Interviewer: The target is a DUF2470 domain-containing protein from an unclassified Deinococcus.

Target sequence: MTTLPHLSAEEAAAIIDHVNEDHPAELLLLARAFTPAPTPDAAAVTALYPDGLDLQVTHAAGQDTYRVPFTTTDVPPKGRLRATVAAARAQLNEQP

Starting nanobody: QVQLQESGGGLVQAGGSLRLSCAASGSISNAYIMGWYRQAPGKQRELVAAIFFNGNTLYANSVKGRFTISRDNAANTVYLQMNSLKPEDTAVYYCNVGLQVGRYNYEHYWGQGTQVTVSS

Predicted starting complex, target first:
């Protein structure tokens, strides 16, 4: 089940580095919306898959890693992440 | 180790409904995510619906308003209610559960899949 044969390990690492460096606030939204981490302080992507990512979340009790799924696979990986962040924002805006 | 068994798939006419069930062999009360994925021939596996520990849900845009995910922790079961089915929903549907299995260690378990076929 090779799901990203067109994305090399080097391409995945570059996407991960870019997102972690440039989009930390968006990753924190993912942690708040889609992980059970208590009061997340920070989040970083540690792995990228065709259908999701691993998110390492730093919180008061330590660090935990959670799989967060993408809402679509019909676009390149950066678009998949963008769509997932939009879903996280939507969920957080709907909470009382 | 948790084993997952899907049921409820089958052949249905467009516009019809099916309810998928995914029974777990052990407790899912500590699952941070439970969900349904599907894979049609020639396509990548895609998320259909997920429900998280905190009750948040995530749906593929193609199924919003038609499908509803729910869970019953006492029965160790996750459900997918599928209404207004379309031929494009034809796929093998897989259950997935993310469980904590140790300190800072989470594993995902997959079912074997159930075929859903929607005829026009």
């Amino acid at each position: 089940m090779t799901t990203l044969p067109h994305l090399s390990a080097e391409e995945a690492a570059a996407i991960i580095d870019h997102v972690n460096e440039d989009h930390p606030a968006e990753l924190l939204l993912l942690a708040r919306a889609f992980t059970p981490a208590p009061t997340p302080d920070a989040a970083a992507v540690t792995a990228l898959y065709p259908d999701g990512l691993d998110l390492q979340v730093t919180h008061a009790a330590g660090q935990d890693t959670y799989r967060v799924p993408f809402t679509t696979t019909d676009v390149p990986p950066k678009g998949r992440l963008r769509a997932t962040v939009a879903a996280a924002r939507a969920q957080l805006n709907e909470q009382p | 180790q948790v084993q997952l068994q899907e049921s409820g798939g089958g052949l249905v006419q467009a516009g019809g409904s099916l309810r998928l069930s995914c029974a777990a062999s052990g407790s899912i009360s500590n699952a941070y995510i439970m969900g349904w994925y599907r894979q049609a021939p020639g396509k990548q596996r895609e998320l259909v619906a997920a429900i998280f520990f905190n009750g948040n849900t995530l749906y593929a845009n193609s199924v919003k308003g038609r499908f509803t995910i729910s869970r019953d922790n006492a029965a160790n079961t996750v459900y997918l209610q599928m209404n207004s089915l379309k031929p494009e929903d034809t796929a093998v549907y897989y259950c997935n559960v993310g469980l904590q299995v140790g300190r800072y260690n989470y594993e995902h378990y997959w079912g074997q899949g159930t075929q859903v076929t929607v005829s026009s």

Designer: None of these binders has been made or assayed, so all structures and binding effects are predictions.

Interviewer: Numbering each chain sequentially, what does Phe52Trp do in the nanobody's CDR2?

Designer: It is predicted to bind worse, so the starting design stays the reference. Phe52 rests against the target's Phe34, while the tryptophan variant cannot be placed reliably. The larger ring may not fit.

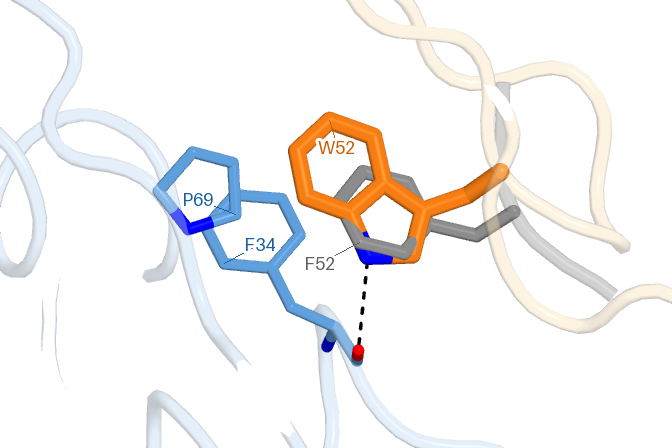
Phe52Trp near the target's Phe34 and Pro69, with the old side chain gray, the new one orange and target residues blue. These views use one predicted model apiece and draw its polar contacts as dashes; the text goes by what most predictions agree on, which may be fewer bonds.

Interviewer: What about Ile33Val/Phe53Ile/His108Asp, one replacement in each CDR?

Designer: That is a predicted gain, and it becomes the reference. Position 33 lets go of the target's Pro69, position 53 now only grazes its Pro36, and position 108 leaves its Arg67. Meanwhile the binder's Arg103 gains a salt bridge to the target's Asp64 and pairs backbones with its Thr65. That may outweigh the lost packing, but no single replacement can be credited.

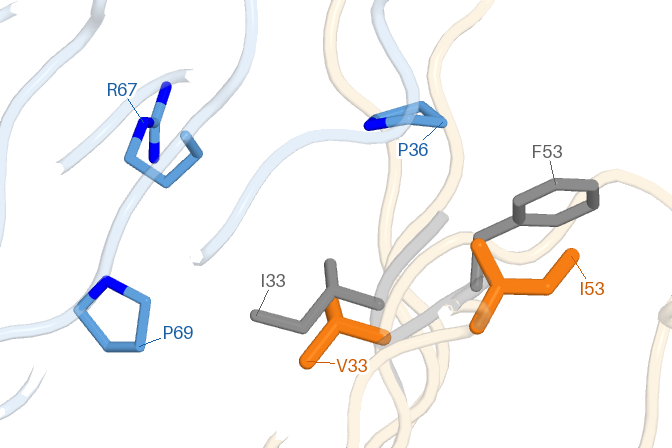
Phe53Ile and Ile33Val, with the target's Pro36, Arg67 and Pro69.

Interviewer: And Tyr32Leu, in CDR1?

Designer: Computed binding goes down sharply. Tyr32 lies against the target's Pro36 and Tyr66 and hydrogen-bonds to its Arg67 backbone. Leucine, shorter and without a hydroxyl, keeps only Tyr66. The binder's Gln100 and Arg103 also lose hydrogen bonds, and small gains in CDR2 apparently cannot compensate.

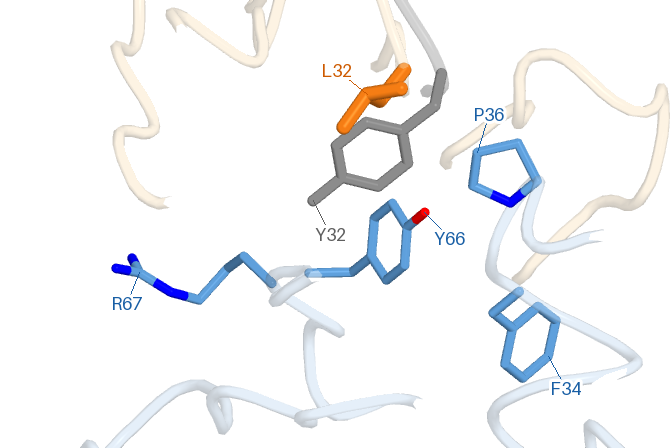
Tyr32Leu among the target's Phe34, Pro36, Tyr66 and Arg67.

Interviewer: How does Asn54Gln/Leu58Tyr/Gln100Tyr fare?

Designer: It brings a large predicted loss. In the reference, Asn54 hydrogen-bonds to the target's Ala33 backbone, Leu58 nestles against its Phe34, Pro69 and Thr71, and Gln100 engages its Asp64 and Tyr66. The variant has no trustworthy binding mode. Each new side chain is larger, so crowding is plausible, but I cannot say where.

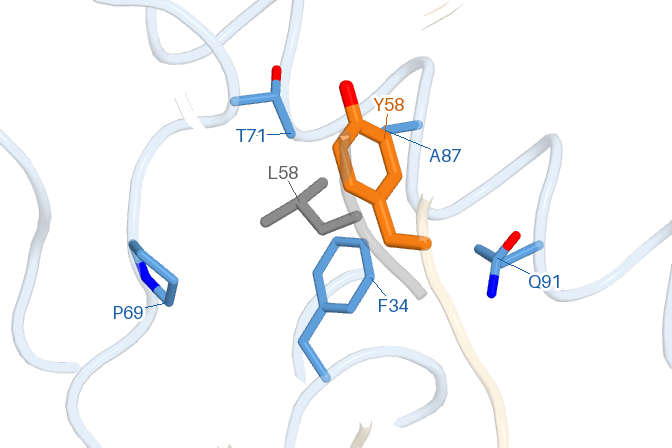
Leu58Tyr near the target's Phe34, Pro69, Thr71, Ala87 and Gln91.

Interviewer: What happens with Tyr32Glu/Thr57Ser/Tyr59His?

Designer: It is predicted to bind far worse, again with an uncertain placement. In CDR2, Thr57 bonds to the target's Gln91 through its backbone, and Tyr59 only brushes the target's Thr71. I suspect the charged glutamate replacing Tyr32's ring, although the effects are not separated.

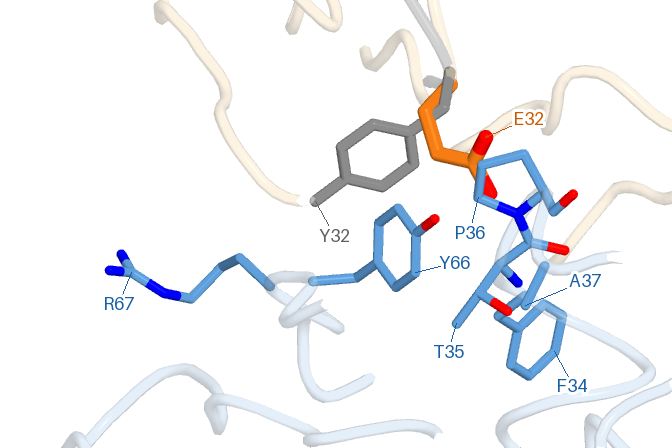
Tyr32Glu laid onto the earlier design's pose, near the target's Phe34, Pro36, Tyr66 and Arg67.

Interviewer: What does Ala31Ile do in CDR1?

Designer: It is predicted to be beneficial and joins the reference. Neither side chain holds a steady contact with the target, so the contacts do not explain the gain.

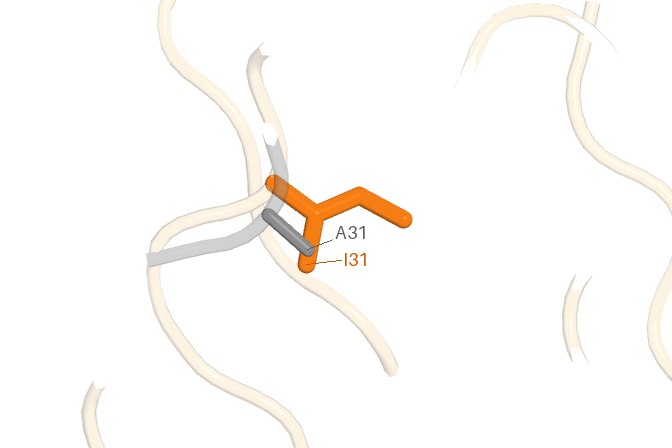
Ala31Ile, with no target residue close enough to draw.

Interviewer: And Arg103Gly, in CDR3?

Designer: Computed binding goes up, and this too is carried forward. Arginine's salt bridge to the target's Asp64 and its bonds to the Ala61 and Gln63 backbones go, as does the binder's Gln100 bond to Asp64. Instead, the glycine backbone hydrogen-bonds to the target's Gln63, Asp64 and Thr65. The binder's Tyr104 gains contacts with Gln56 and Thr65, and its framework Asn61 pairs backbones with Thr71. Glycine's small size and flexibility probably let the loop settle along this target strand.

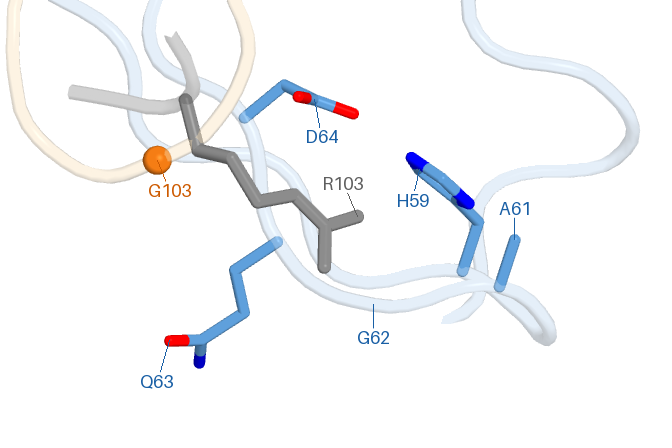
Arg103Gly beside the target's Ala61, Gly62, Gln63 and Asp64.

Interviewer: What about Thr57Ile?

Designer: It is predicted to be neutral, so threonine stays. The hydrogen bond to the target's Gln91 comes from the backbone, which isoleucine supplies equally well.

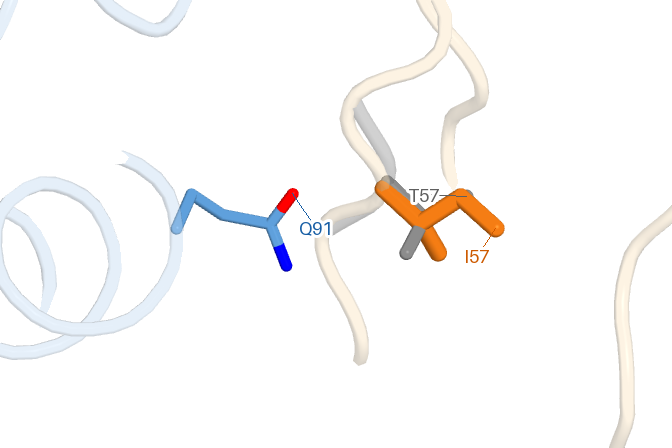
Thr57Ile beside the target's Gln91.

Interviewer: How about Thr57Pro/Tyr104Phe/Tyr106Asn?

Designer: The combination is expected to hurt. Proline, which has no backbone NH, loses the bond to the target's Gln91. In CDR3, Phe104 still meets the target's Gln56 and adds Gln63, but drops the bond to Thr65. Asn106 merely skims the target's Tyr66 and Arg67, where tyrosine packed. The binder's Gly103 also loses bonds, so the blame cannot be assigned.

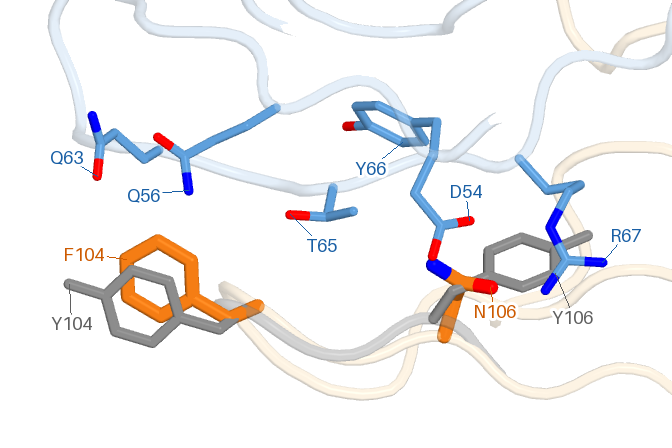
Tyr104Phe and Tyr106Asn, with the target's Asp54, Gln56, Gln63, Thr65, Tyr66 and Arg67.

Interviewer: What does Tyr32Leu do in the current reference?

Designer: The predicted loss is again large. Leucine now reaches both Pro36 and Tyr66 on the target, but cannot bond to its Arg67 backbone, and the binder's Asn61 and Gly103 lose backbone bonds. Hydrophobic contact alone seems insufficient here.

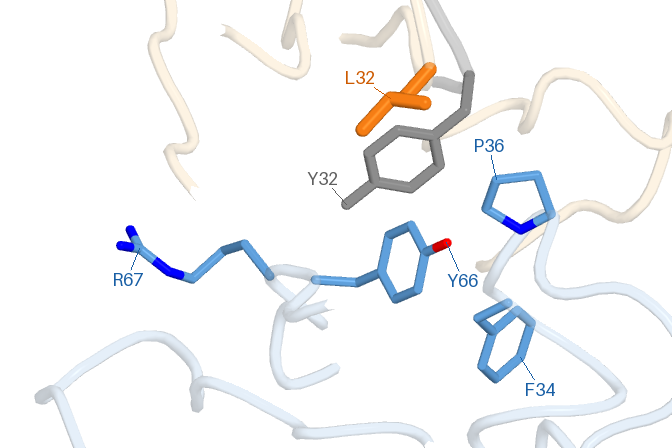
Tyr32Leu with the target's Phe34, Pro36, Tyr66 and Arg67.

Interviewer: And Ile53Leu?

Designer: Computed binding is about the same, and isoleucine stays. Both isomers only graze the target's Pro36, so their branching probably matters little.

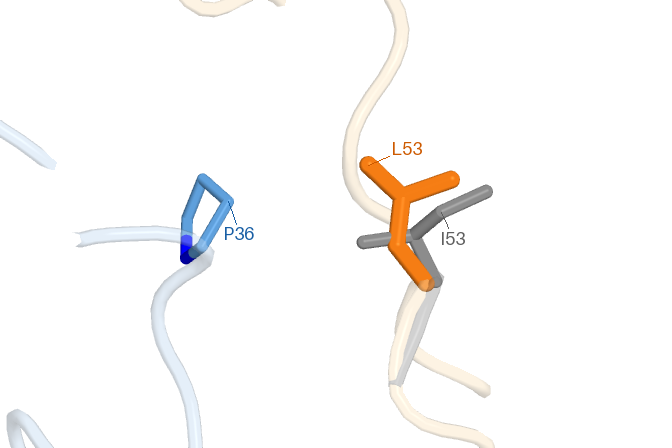
Ile53Leu next to the target's Pro36.

Interviewer: What comes of Tyr32Ile?

Designer: It is predicted to be deleterious. Isoleucine touches the target's Pro36 and Tyr66 but also misses the Arg67 backbone, while the binder's Gly103 and Tyr104 lose hydrogen bonds. Tyrosine may anchor the nanobody in a way that helps CDR3 line up.

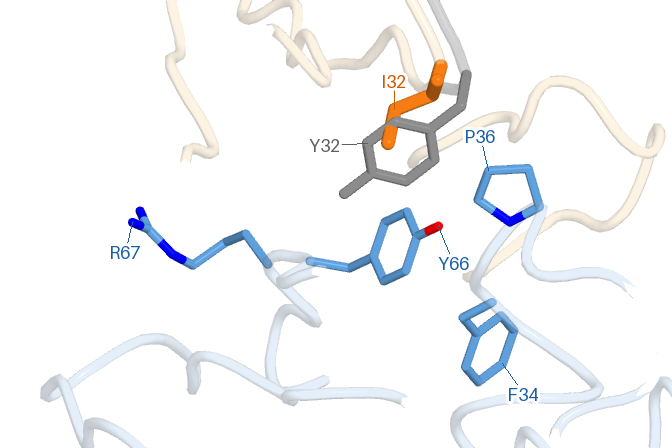
Tyr32Ile amid the target's Phe34, Pro36, Tyr66 and Arg67.

Interviewer: What about Phe52Leu?

Designer: That is a predicted loss. Leucine keeps the target's Phe34 and adds its Thr35, but the binder's Asn54 loses its bond to the Ala33 backbone. Taken with tryptophan, this suggests the site prefers phenylalanine's size and flat shape.

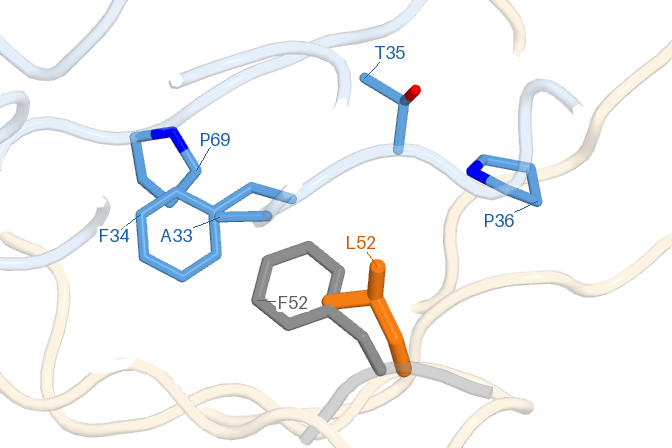
Phe52Leu near the target's Ala33, Phe34, Thr35, Pro36 and Pro69.

Interviewer: How does Ile31Ala/Val33Ile/Val101Leu fare?

Designer: Computed binding goes down. Ile33 regains the target's Pro69, while positions 31 and 101 make no lasting contact before or after. The binder's Gln100 gains a bond to the target's Thr65 backbone, but Asn61 and Gly103 lose backbone bonds. Undoing the favorable Ala31Ile may contribute.

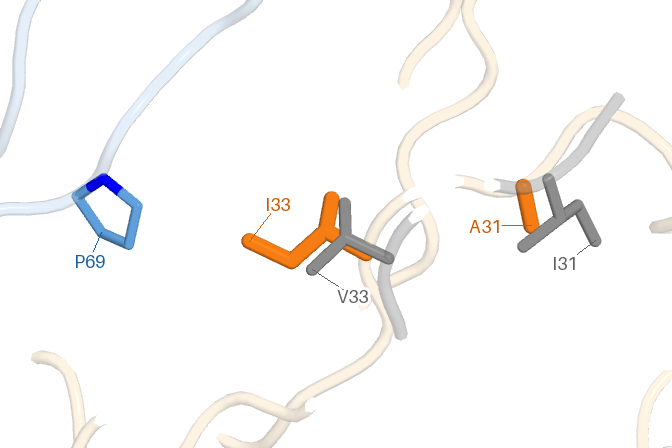
Val33Ile and Ile31Ala, with the target's Pro69.

Interviewer: And Gln100Lys/Gly102Leu/Tyr106His, all in CDR3?

Designer: This set is predicted to bind worse. Lys100 lies against the target's Asp64 and Tyr66 but gives up glutamine's Pro36 contact and hydrogen bond to Tyr66. Leu102 loses glycine's faint touch on the target's Gln63 and Asp64. His106 keeps the target's Arg67 and bonds to its Asp54, but leaves Tyr66. The binder's Gly103 loses backbone bonds too, suggesting the loop sits less well.

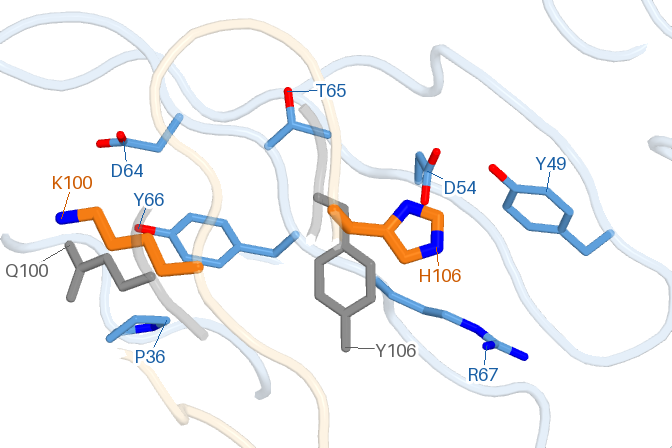
Tyr106His and Gln100Lys, with the target's Pro36, Asp54, Asp64, Tyr66 and Arg67.

Interviewer: What does Tyr59Gln do?

Designer: No real change is predicted, so tyrosine stays. Either residue only brushes the target's Thr71. The binder's Gly103 loses some bonds here as well, so their loss need not always lower computed binding.

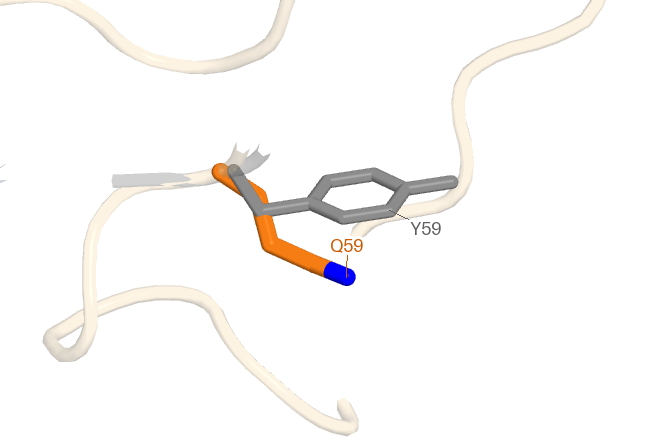
Tyr59Gln, with no target residue near enough to draw.

Interviewer: And Leu58Glu?

Designer: It is expected to hurt a great deal. Glutamate keeps the target's Phe34 and Thr71 but loses Pro69, the nanobody shifts, and its Asn61 and Gly103 lose backbone bonds. A charge is probably costly on this largely nonpolar patch.

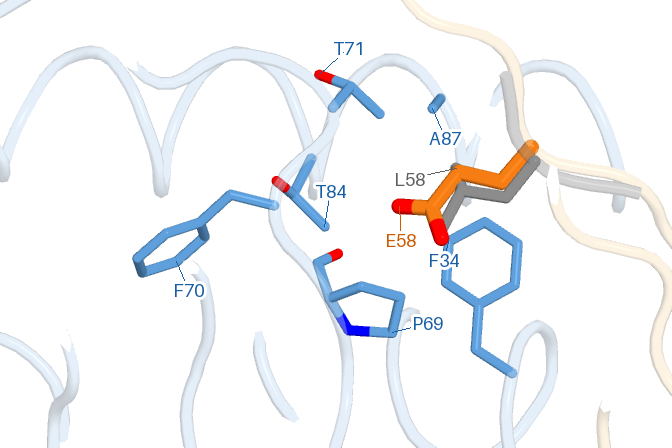
Leu58Glu near the target's Phe34, Pro69, Phe70 and Thr71.

Interviewer: Which design comes out best overall?

Designer: The reference from round seven, carrying Ala31Ile/Ile33Val/Phe53Ile/Arg103Gly/His108Asp. It is predicted to bind far better than the start, with a confidently modelled interface.

Final sequence: QVQLQESGGGLVQAGGSLRLSCAASGSISNIYVMGWYRQAPGKQRELVAAIFINGNTLYANSVKGRFTISRDNAANTVYLQMNSLKPEDTAVYYCNVGLQVGGYNYEDYWGQGTQVTVSS

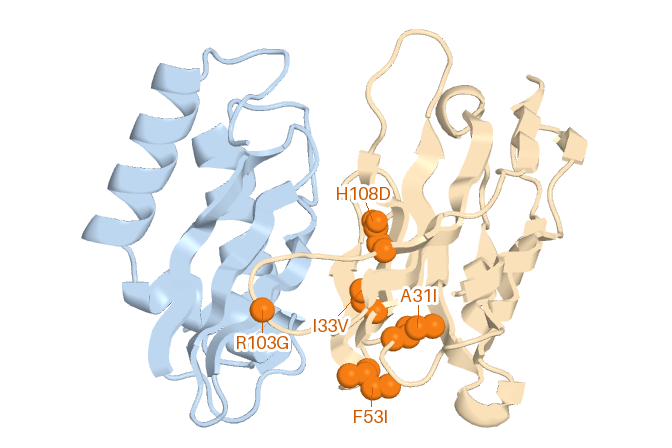
The final complex, with the target pale blue, the binder pale orange and side chains that differ from the start as orange spheres.

Interviewer: What does this target want from a binder?

Designer: The predictions favor tyrosine at binder position 32, whose ring covers the target's Pro36 and Tyr66 while bonding to its Arg67 backbone. They favor phenylalanine at 52 and leucine at 58 against the target's patch around Phe34. Glycine at 103 is preferred to arginine, apparently letting CDR3 bond along target residues 63 to 65, and isoleucine is preferred to alanine at 31 for unclear reasons.

The binder's Asn54, Asn56, Gln100, Tyr104 and Tyr106 add hydrogen bonds or packing, though none is varied alone. Its framework contributes too, with Arg45 forming a salt bridge to the target's Asp51, Leu47 meeting Pro69 and Asn61 pairing with Thr71. Binder positions 53, 57 and 59 tolerate the single replacements tried. The predictions argue against aliphatic residues at 32, tryptophan or leucine at 52, and a negative charge at 58.